# Mutating a minibinder against TpF1

The target is antigen TpF1 from Treponema pallidum, the bacterium that causes syphilis. The binding site is a largely helical surface that mixes hydrophobic and charged side chains.

Target sequence: NMCTDGKKYHSTATSAAVGASAPGVPDARAIAAICEQLRQHVADLGVLYIKLHNYHWHIYGIEFKQVHELLEEYYVSVTEAFDTIAERLLQLGAQAPASMAEYLALSGIAEETEKEITIVSALARVKRDFEYLSTRFSQTQVLAAESGDAVTDGIITDILRTLGKAIWMLGATLKA

Starting binder, 63 residues: DRVRALLRIAAGYIRYPHDPEVIAAMDRLYDAEQAADDDDDEGLDALLDELEDLFRRKEEENQ

The predicted pose of the binder on its target:
Amino acid sequence: NMCTDGKKYHSTATSAAVGASAPGVPDARAIAAICEQLRQHVADLGVLYIKLHNYHWHIYGIEFKQVHELLEEYYVSVTEAFDTIAERLLQLGAQAPASMAEYLALSGIAEETEKEITIVSALARVKRDFEYLSTRFSQTQVLAAESGDAVTDGIITDILRTLGKAIWMLGATLKA
Amino acid sequence: DRVRALLRIAAGYIRYPHDPEVIAAMDRLYDAEQAADDDDDEGLDALLDELEDLFRRKEEENQ
Repeated sequence: NMCTDGKKYHSTATSAAVGASAPGVPDARAIAAICEQLRQHVADLGVLYIKLHNYHWHIYGIEFKQVHELLEEYYVSVTEAFDTIAERLLQLGAQAPASMAEYLALSGIAEETEKEITIVSALARVKRDFEYLSTRFSQTQVLAAESGDAVTDGIITDILRTLGKAIWMLGATLKA
Repeated sequence: DRVRALLRIAAGYIRYPHDPEVIAAMDRLYDAEQAADDDDDEGLDALLDELEDLFRRKEEENQ
């Protein structure tokens, strides 16, 4: 397991068996660092999934129907990213966090506790969480690119493209 | 109105983010939004109407 923290990566034979030394092939330390970031991303997306449902259910205000539907598209997209990133962890030889306790312990996204939220407030909070994700995913993209992990780089870049347009559209909507 | 259009377009993009026609439409909207000043609301609103029609068609095609 290349990504497991606390396991020793001292064996040269182990490193060679798990991708050491070829140019452009990430070593075990780089894979472990990438997996650490991906674990946090899974947790962030897990928390955000529930948070988006809270808003989907509890918002009120003008354009309710359109915002209700937008939030649904958001949490469908979030769960797709969540699964893609979790499966990438498995492809890298790691395990994905898979319990609510792990998500709450790892996530940098705070749960939403209000159950009566204006549309303007909810959209602003979603935009803030998307900006947080964009920053965190950009850090992972740089790490993956520097390490030669083209598959993780591609996965994260695709998510970043979607986040960037979503953030821009939320900003335009909030200004209108 | 404009807020409703922006919300519908935002949802449509998230639903079809890899569709080439949708990607091109979002690029047109971005460029128009960057080029518009405060006095060019009619041109932007017309583009928003076009984009809403695009997403309506995509929904019908996937029914």

The binder's first helix lies against target residues including E63, V67, L70, E73 and M169, while its second meets target K165, W168 and M169. Below, residues numbered 63 or above belong to the target, and those with lower numbers to the binder. All structures and outcomes come from computation, with nothing measured by experiment. Each trial mutates the working design, the best so far, and is compared with it.

## Trial 1: I9->L + Y13->A + L29->V

Q: What follows when two side chains shrink and an isoleucine becomes leucine?

A: Predicted affinity is lower, so the starting design stays. A13 loses the tyrosine's packing against target T162 and K165, and V29 only grazes W168, while L9 still meets M169. Lost packing is a likely cause, though no mutation is isolated.

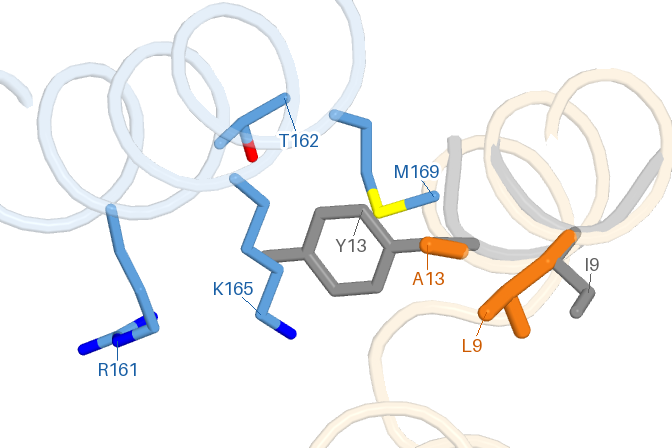
Y13->A and I9->L near target T162, K165 and M169, with old side chains gray, new ones orange and target residues blue. Throughout, dashed lines are the polar contacts of just the one model drawn; a bond that most other predictions lack is treated as absent in the text.

## Trial 2: D1->S

Q: Does serine at the binder's N-terminus make a difference?

A: Yes, predicted affinity is higher, and S1 is kept. The aspartate has no stable target contact, and serine just brushes target E63. Removing a negative charge near that glutamate may relieve repulsion.

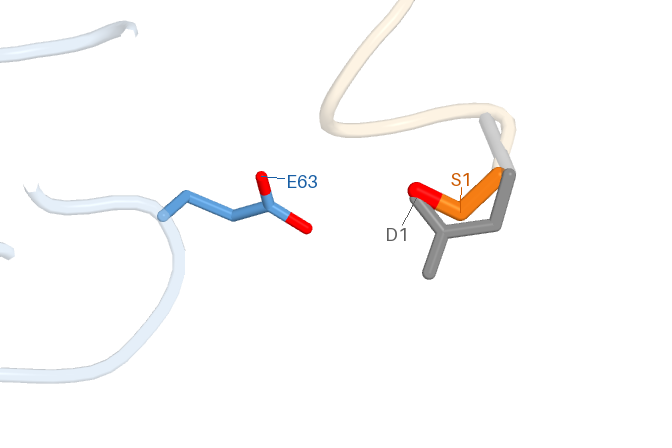
D1->S beside target E63.

## Trial 3: R4->A + I14->M

Q: How do alanine and methionine fare in the first helix?

A: The pair gives higher predicted affinity and joins the working design. A4 still rests on target Q66 but gives up the arginine's salt bridge to E63, which now hydrogen-bonds to binder S1. M14 keeps the contacts with target E73 and Y74 and adds T162. Methionine's longer, flexible chain may fit better here, but either mutation could supply the gain.

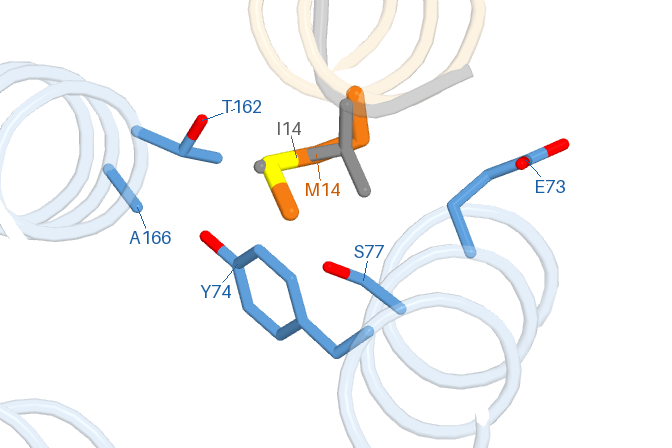
I14->M among target E73, Y74 and T162.

## Trial 4: L6->F + I9->V + Y30->R

Q: What if one helix gains a ring and a valine while the other trades a ring for arginine?

A: Predicted affinity is about the same, and none is kept. F6 extends the contact at target M169 to A172 and A176, and V9 stays on M169. R30 still lies against target W168 but brings a positive charge near K165, possibly offsetting the added packing.

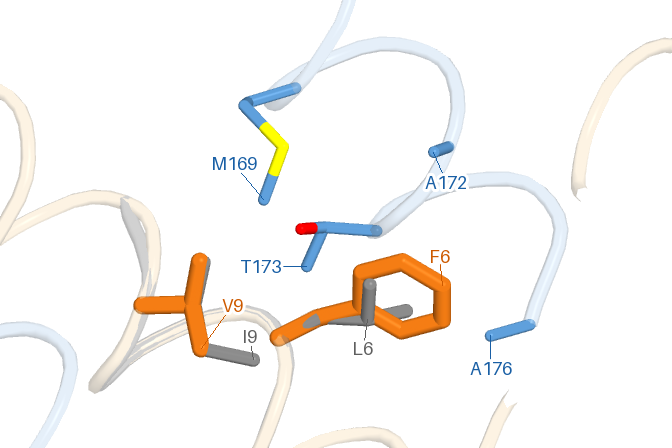
L6->F and I9->V near target M169, A172 and A176.

## Trial 5: I9->M + P17->Q + E33->W

Q: What do three longer side chains do?

A: They leave predicted affinity roughly level and are set aside. Q17 hydrogen-bonds to target S77 and T162, where proline makes little contact, and M9 remains on M169. W33 packs against target W168 and A172 but forfeits the glutamate's hydrogen bond to W168 and salt bridge to K175. Gains and losses may cancel.

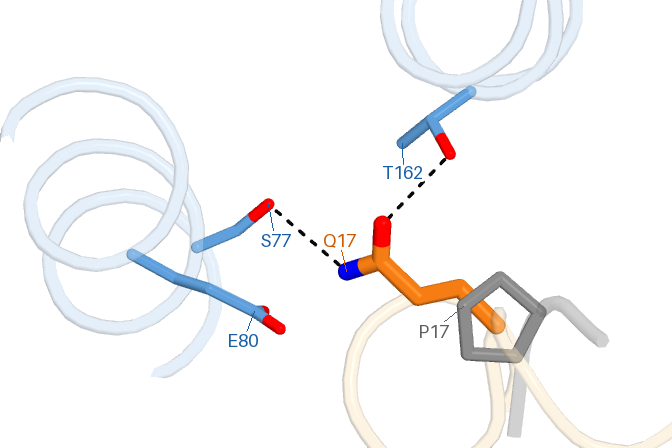
P17->Q near target S77, E80 and T162.

## Trial 6: R8->Q + M14->S

Q: How does the first helix take two neutral, polar replacements?

A: Predicted affinity comes out lower, and the working design stands. Position 8 only skims target Q66 either way. S14 hydrogen-bonds to target S77 and the E73 backbone and still touches Y74, but loses methionine's packing against E73 and T162. This suggests that nonpolar bulk is worth more here than hydrogen bonds, which must compete with water.

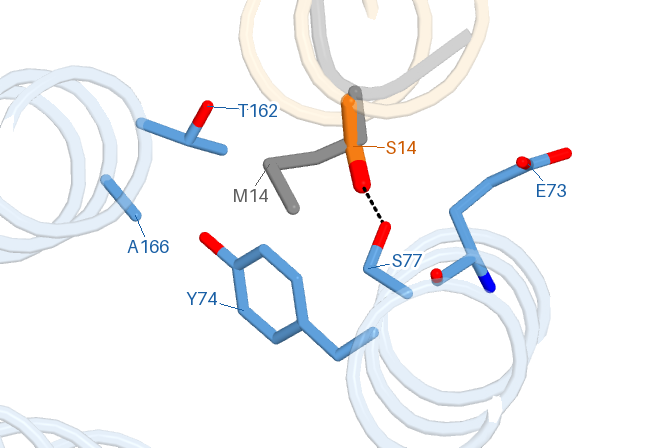
M14->S among target E73, Y74, S77 and T162.

## Trial 7: R2->T

Q: Does replacing arginine near the start of the helix matter?

A: Predicted affinity hardly moves, so R2 stays. Arginine has no lasting target contact and threonine scarcely reaches target A176, as suits a position on the fringe of the interface.

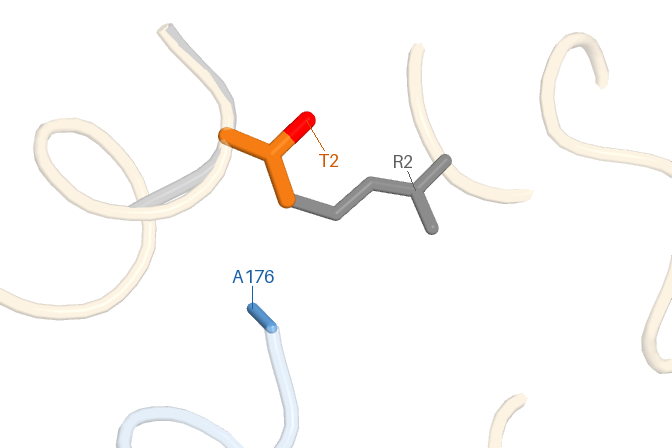
R2->T near target A176.

## Trial 8: L7->Y

Q: What happens when an interface leucine becomes tyrosine?

A: The result is lower predicted affinity, and L7 is retained. Tyrosine keeps the contacts with target E63, Q66, V67 and T173 and adds L123. Elsewhere some contacts form, but binder S1 loses its hydrogen bond to E63, and binder L6 and Y13 lose packing on M169 and T162, respectively. The larger ring may nudge the helix out of position.

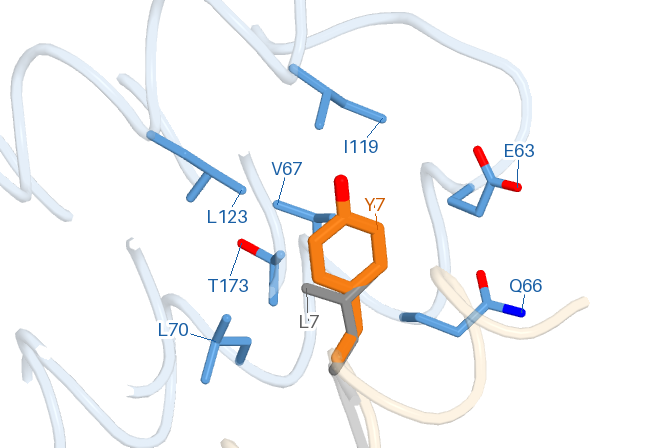
L7->Y among target E63, Q66, V67, L123 and T173.

## Trial 9: I9->V + Y13->F + A35->R

Q: What comes of trimming two side chains and adding an arginine?

A: Predicted affinity is slightly higher, and all three carry forward. V9 keeps the contact with target M169, and F13 packs against T162 and K165 as tyrosine does, so the hydroxyl seems dispensable. Position 35 has no steady partner on the target before or after. The contacts do not explain this small gain.

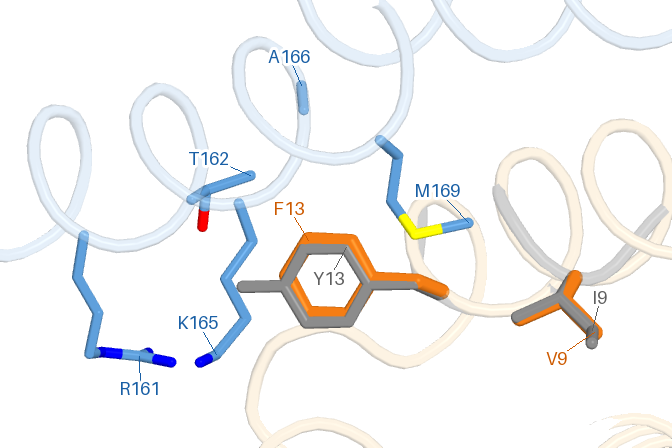
Y13->F and I9->V near target T162, K165 and M169.

## Trial 10: E33->D

Q: What is the effect of shortening this acid by one carbon?

A: Predicted affinity is essentially unchanged, and the mutation is not adopted here. Aspartate keeps the hydrogen bond to target W168 and packs against that residue, but loses the A172 contact and the K175 salt bridge.

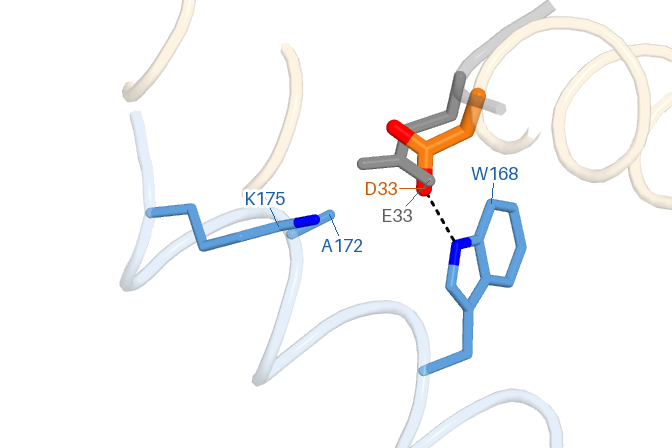
E33->D near target W168, A172 and K175.

## Trial 11: E33->D + D39->G + E59->D

Q: And if the same mutation comes with changes in a loop and the third helix?

A: Now predicted affinity is higher, and all three enter the working design. D33 holds both the hydrogen bond to target W168 and the salt bridge to K175, and binder D37 gains its own bridge to K175. Positions 39 and 59 make no stable target contact, yet E33->D alone is neutral, so at least one appears to matter. Perhaps glycine lets the loop adjust, bringing the acids toward the lysine.

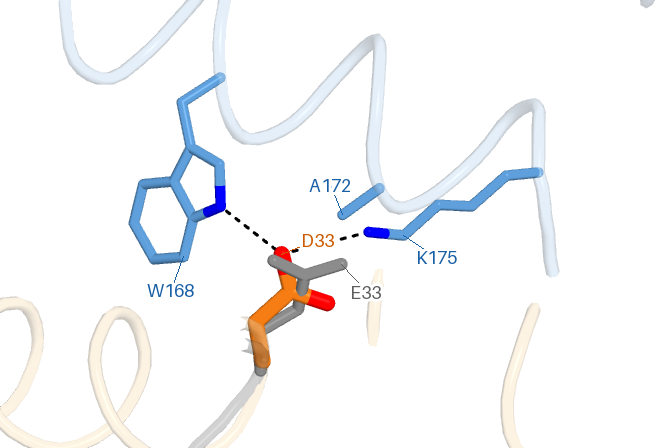
E33->D with target W168, A172 and K175.

## Trial 12: I23->S + Y30->S

Q: How do two serines in the second helix fare?

A: They give lower predicted affinity and are dropped. S30 still touches target W168, and S23 makes a new hydrogen bond to K165, but that lysine loses its packing with binder M26 and its salt bridge with D27. This rearrangement, or serine's weak tendency to form helices, could be responsible.

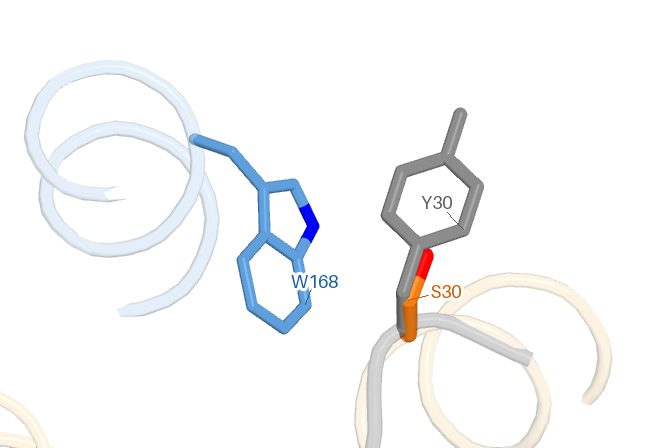
Y30->S beside target W168.

## Trial 13: V3->H + L29->V

Q: What if position 3 grows while position 29 shrinks?

A: Predicted affinity is far lower, and neither is kept. Where valine touches only target A176, H3 adds hydrogen bonds to E63 and the T173 backbone. V29 all but loses target W168 and M169, and binder F13 shifts from T162 and K165 to M169. Both trials containing L29->V fare worse, which points to a need for leucine's reach, though histidine may also displace the first helix.

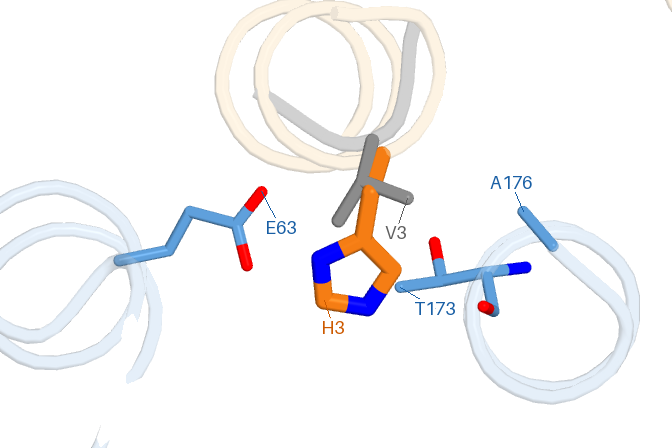
V3->H near target E63, T173 and A176.

## Trial 14: D27->E

Q: Does lengthening the acid in a salt bridge change anything?

A: There is little change in predicted affinity, and D27 remains. Glutamate loses the bridge to target K165, while contacts appear elsewhere, including a hydrogen bond from binder H18 to target D158. Either the bridge contributes little or these make up for it.

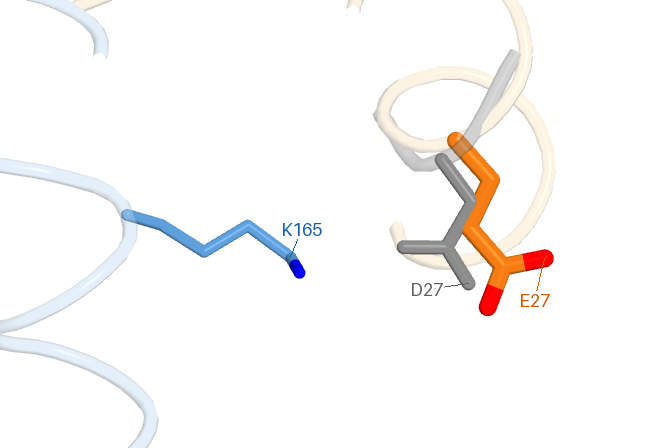
D27->E beside target K165.

## Trial 15: L7->I + M14->S + P17->N

Q: How does a leucine isomer combine with two small polar residues?

A: Lower predicted affinity results, leaving the working design in place. I7 keeps leucine's partners and adds target L70, and N17 stays on T162 while adding a backbone hydrogen bond to R161. S14 again trades packing for hydrogen bonds. Its presence here and in trial 6 makes it the main suspect, although it is never tested alone.

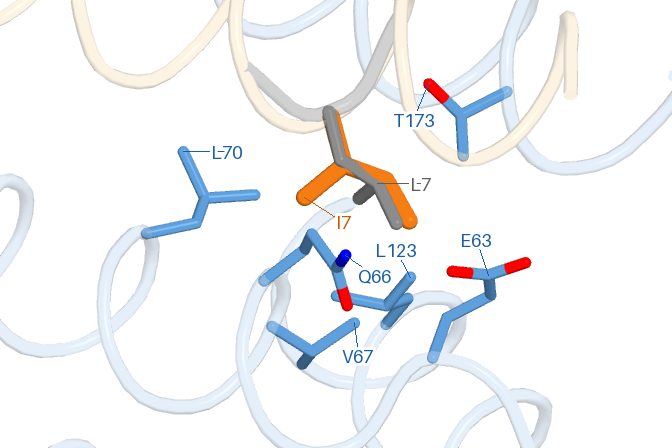
L7->I among target E63, Q66, V67, L70 and T173.

## Trial 16: F13->Y + Y30->P

Q: What follows from restoring a hydroxyl and placing proline in a helix?

A: Predicted affinity stays about level, so neither is taken up. Y13 keeps the ring's packing and adds a hydrogen bond to target R161. P30 still meets target W168, but binder M26 and L29 lose some packing, perhaps because proline distorts the helix. The effects may balance.

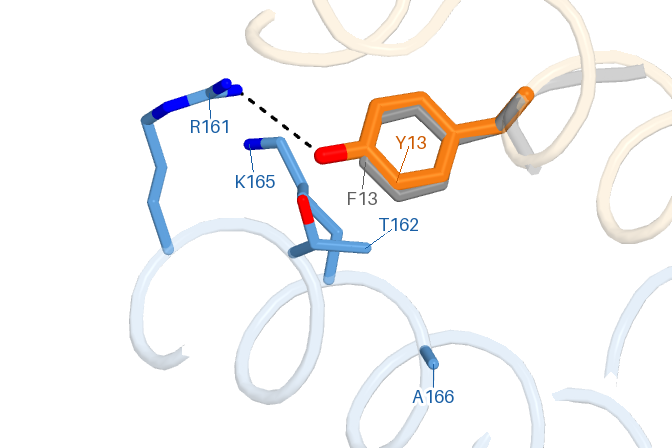
F13->Y near target R161, T162 and K165.

## Trial 17: L6->W + F13->Q + D33->R

Q: What happens when one ring is added, another removed and a charge reversed?

A: Predicted affinity is much the same, and the working design holds. Where leucine makes only glancing contact, W6 packs against target W168, M169 and A172 and hydrogen-bonds to T173 and the M169 backbone. Q13 loses target T162, and R33 loses the W168 hydrogen bond and K175 salt bridge. Tryptophan may be compensating for those losses.

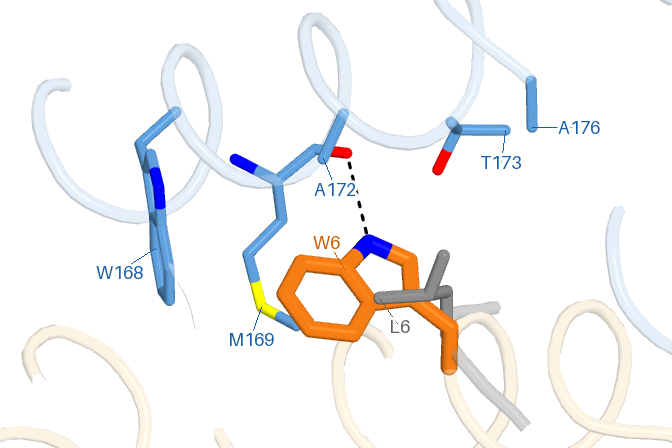
L6->W among target W168, M169, A172 and T173.

## The final design

The best design is the one from trial 11, with far higher predicted affinity than the start and a confidently modelled interface. It carries D1->S + R4->A + I9->V + Y13->F + I14->M + E33->D + A35->R + D39->G + E59->D.

Final sequence: SRVAALLRVAAGFMRYPHDPEVIAAMDRLYDADQRADDGDDEGLDALLDELEDLFRRKDEENQ

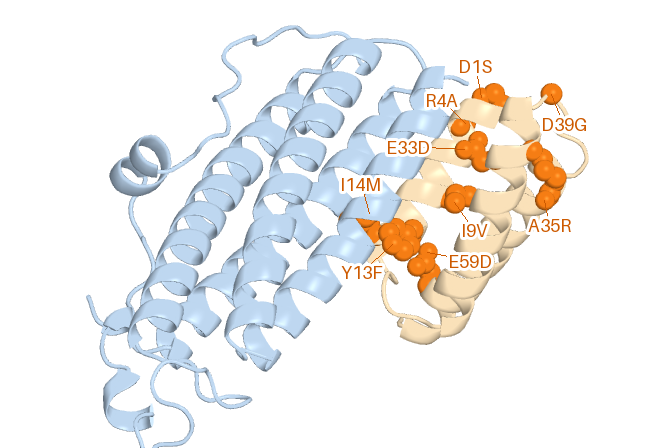
The final complex, with the target pale blue, the binder pale orange and side chains that differ from the start as orange spheres.

## What TpF1 wants from a binder

The predictions favor a hydrophobic face spread over two helices. On the first, binder L7 sits against target V67 and T173, small A10 and A11 lie over L70, a ring at 13 covers T162 and K165, and M14 spans E73, Y74 and T162. On the second, binder M26 and L29 pack against target W168 and M169.

At the edges, they favor a neutral serine over aspartate near target E63, and acids at binder positions 33 and 37 facing target K175. Binder R15 pairs with target E73, though no trial tests it.

They disfavor tyrosine at position 7 and, on the evidence of combined mutations only, serine at 14, valine at 29, alanine at 13 and paired serines at 23 and 30. Extra hydrogen bonds generally do not bring higher predicted affinity when existing packing is lost along the way.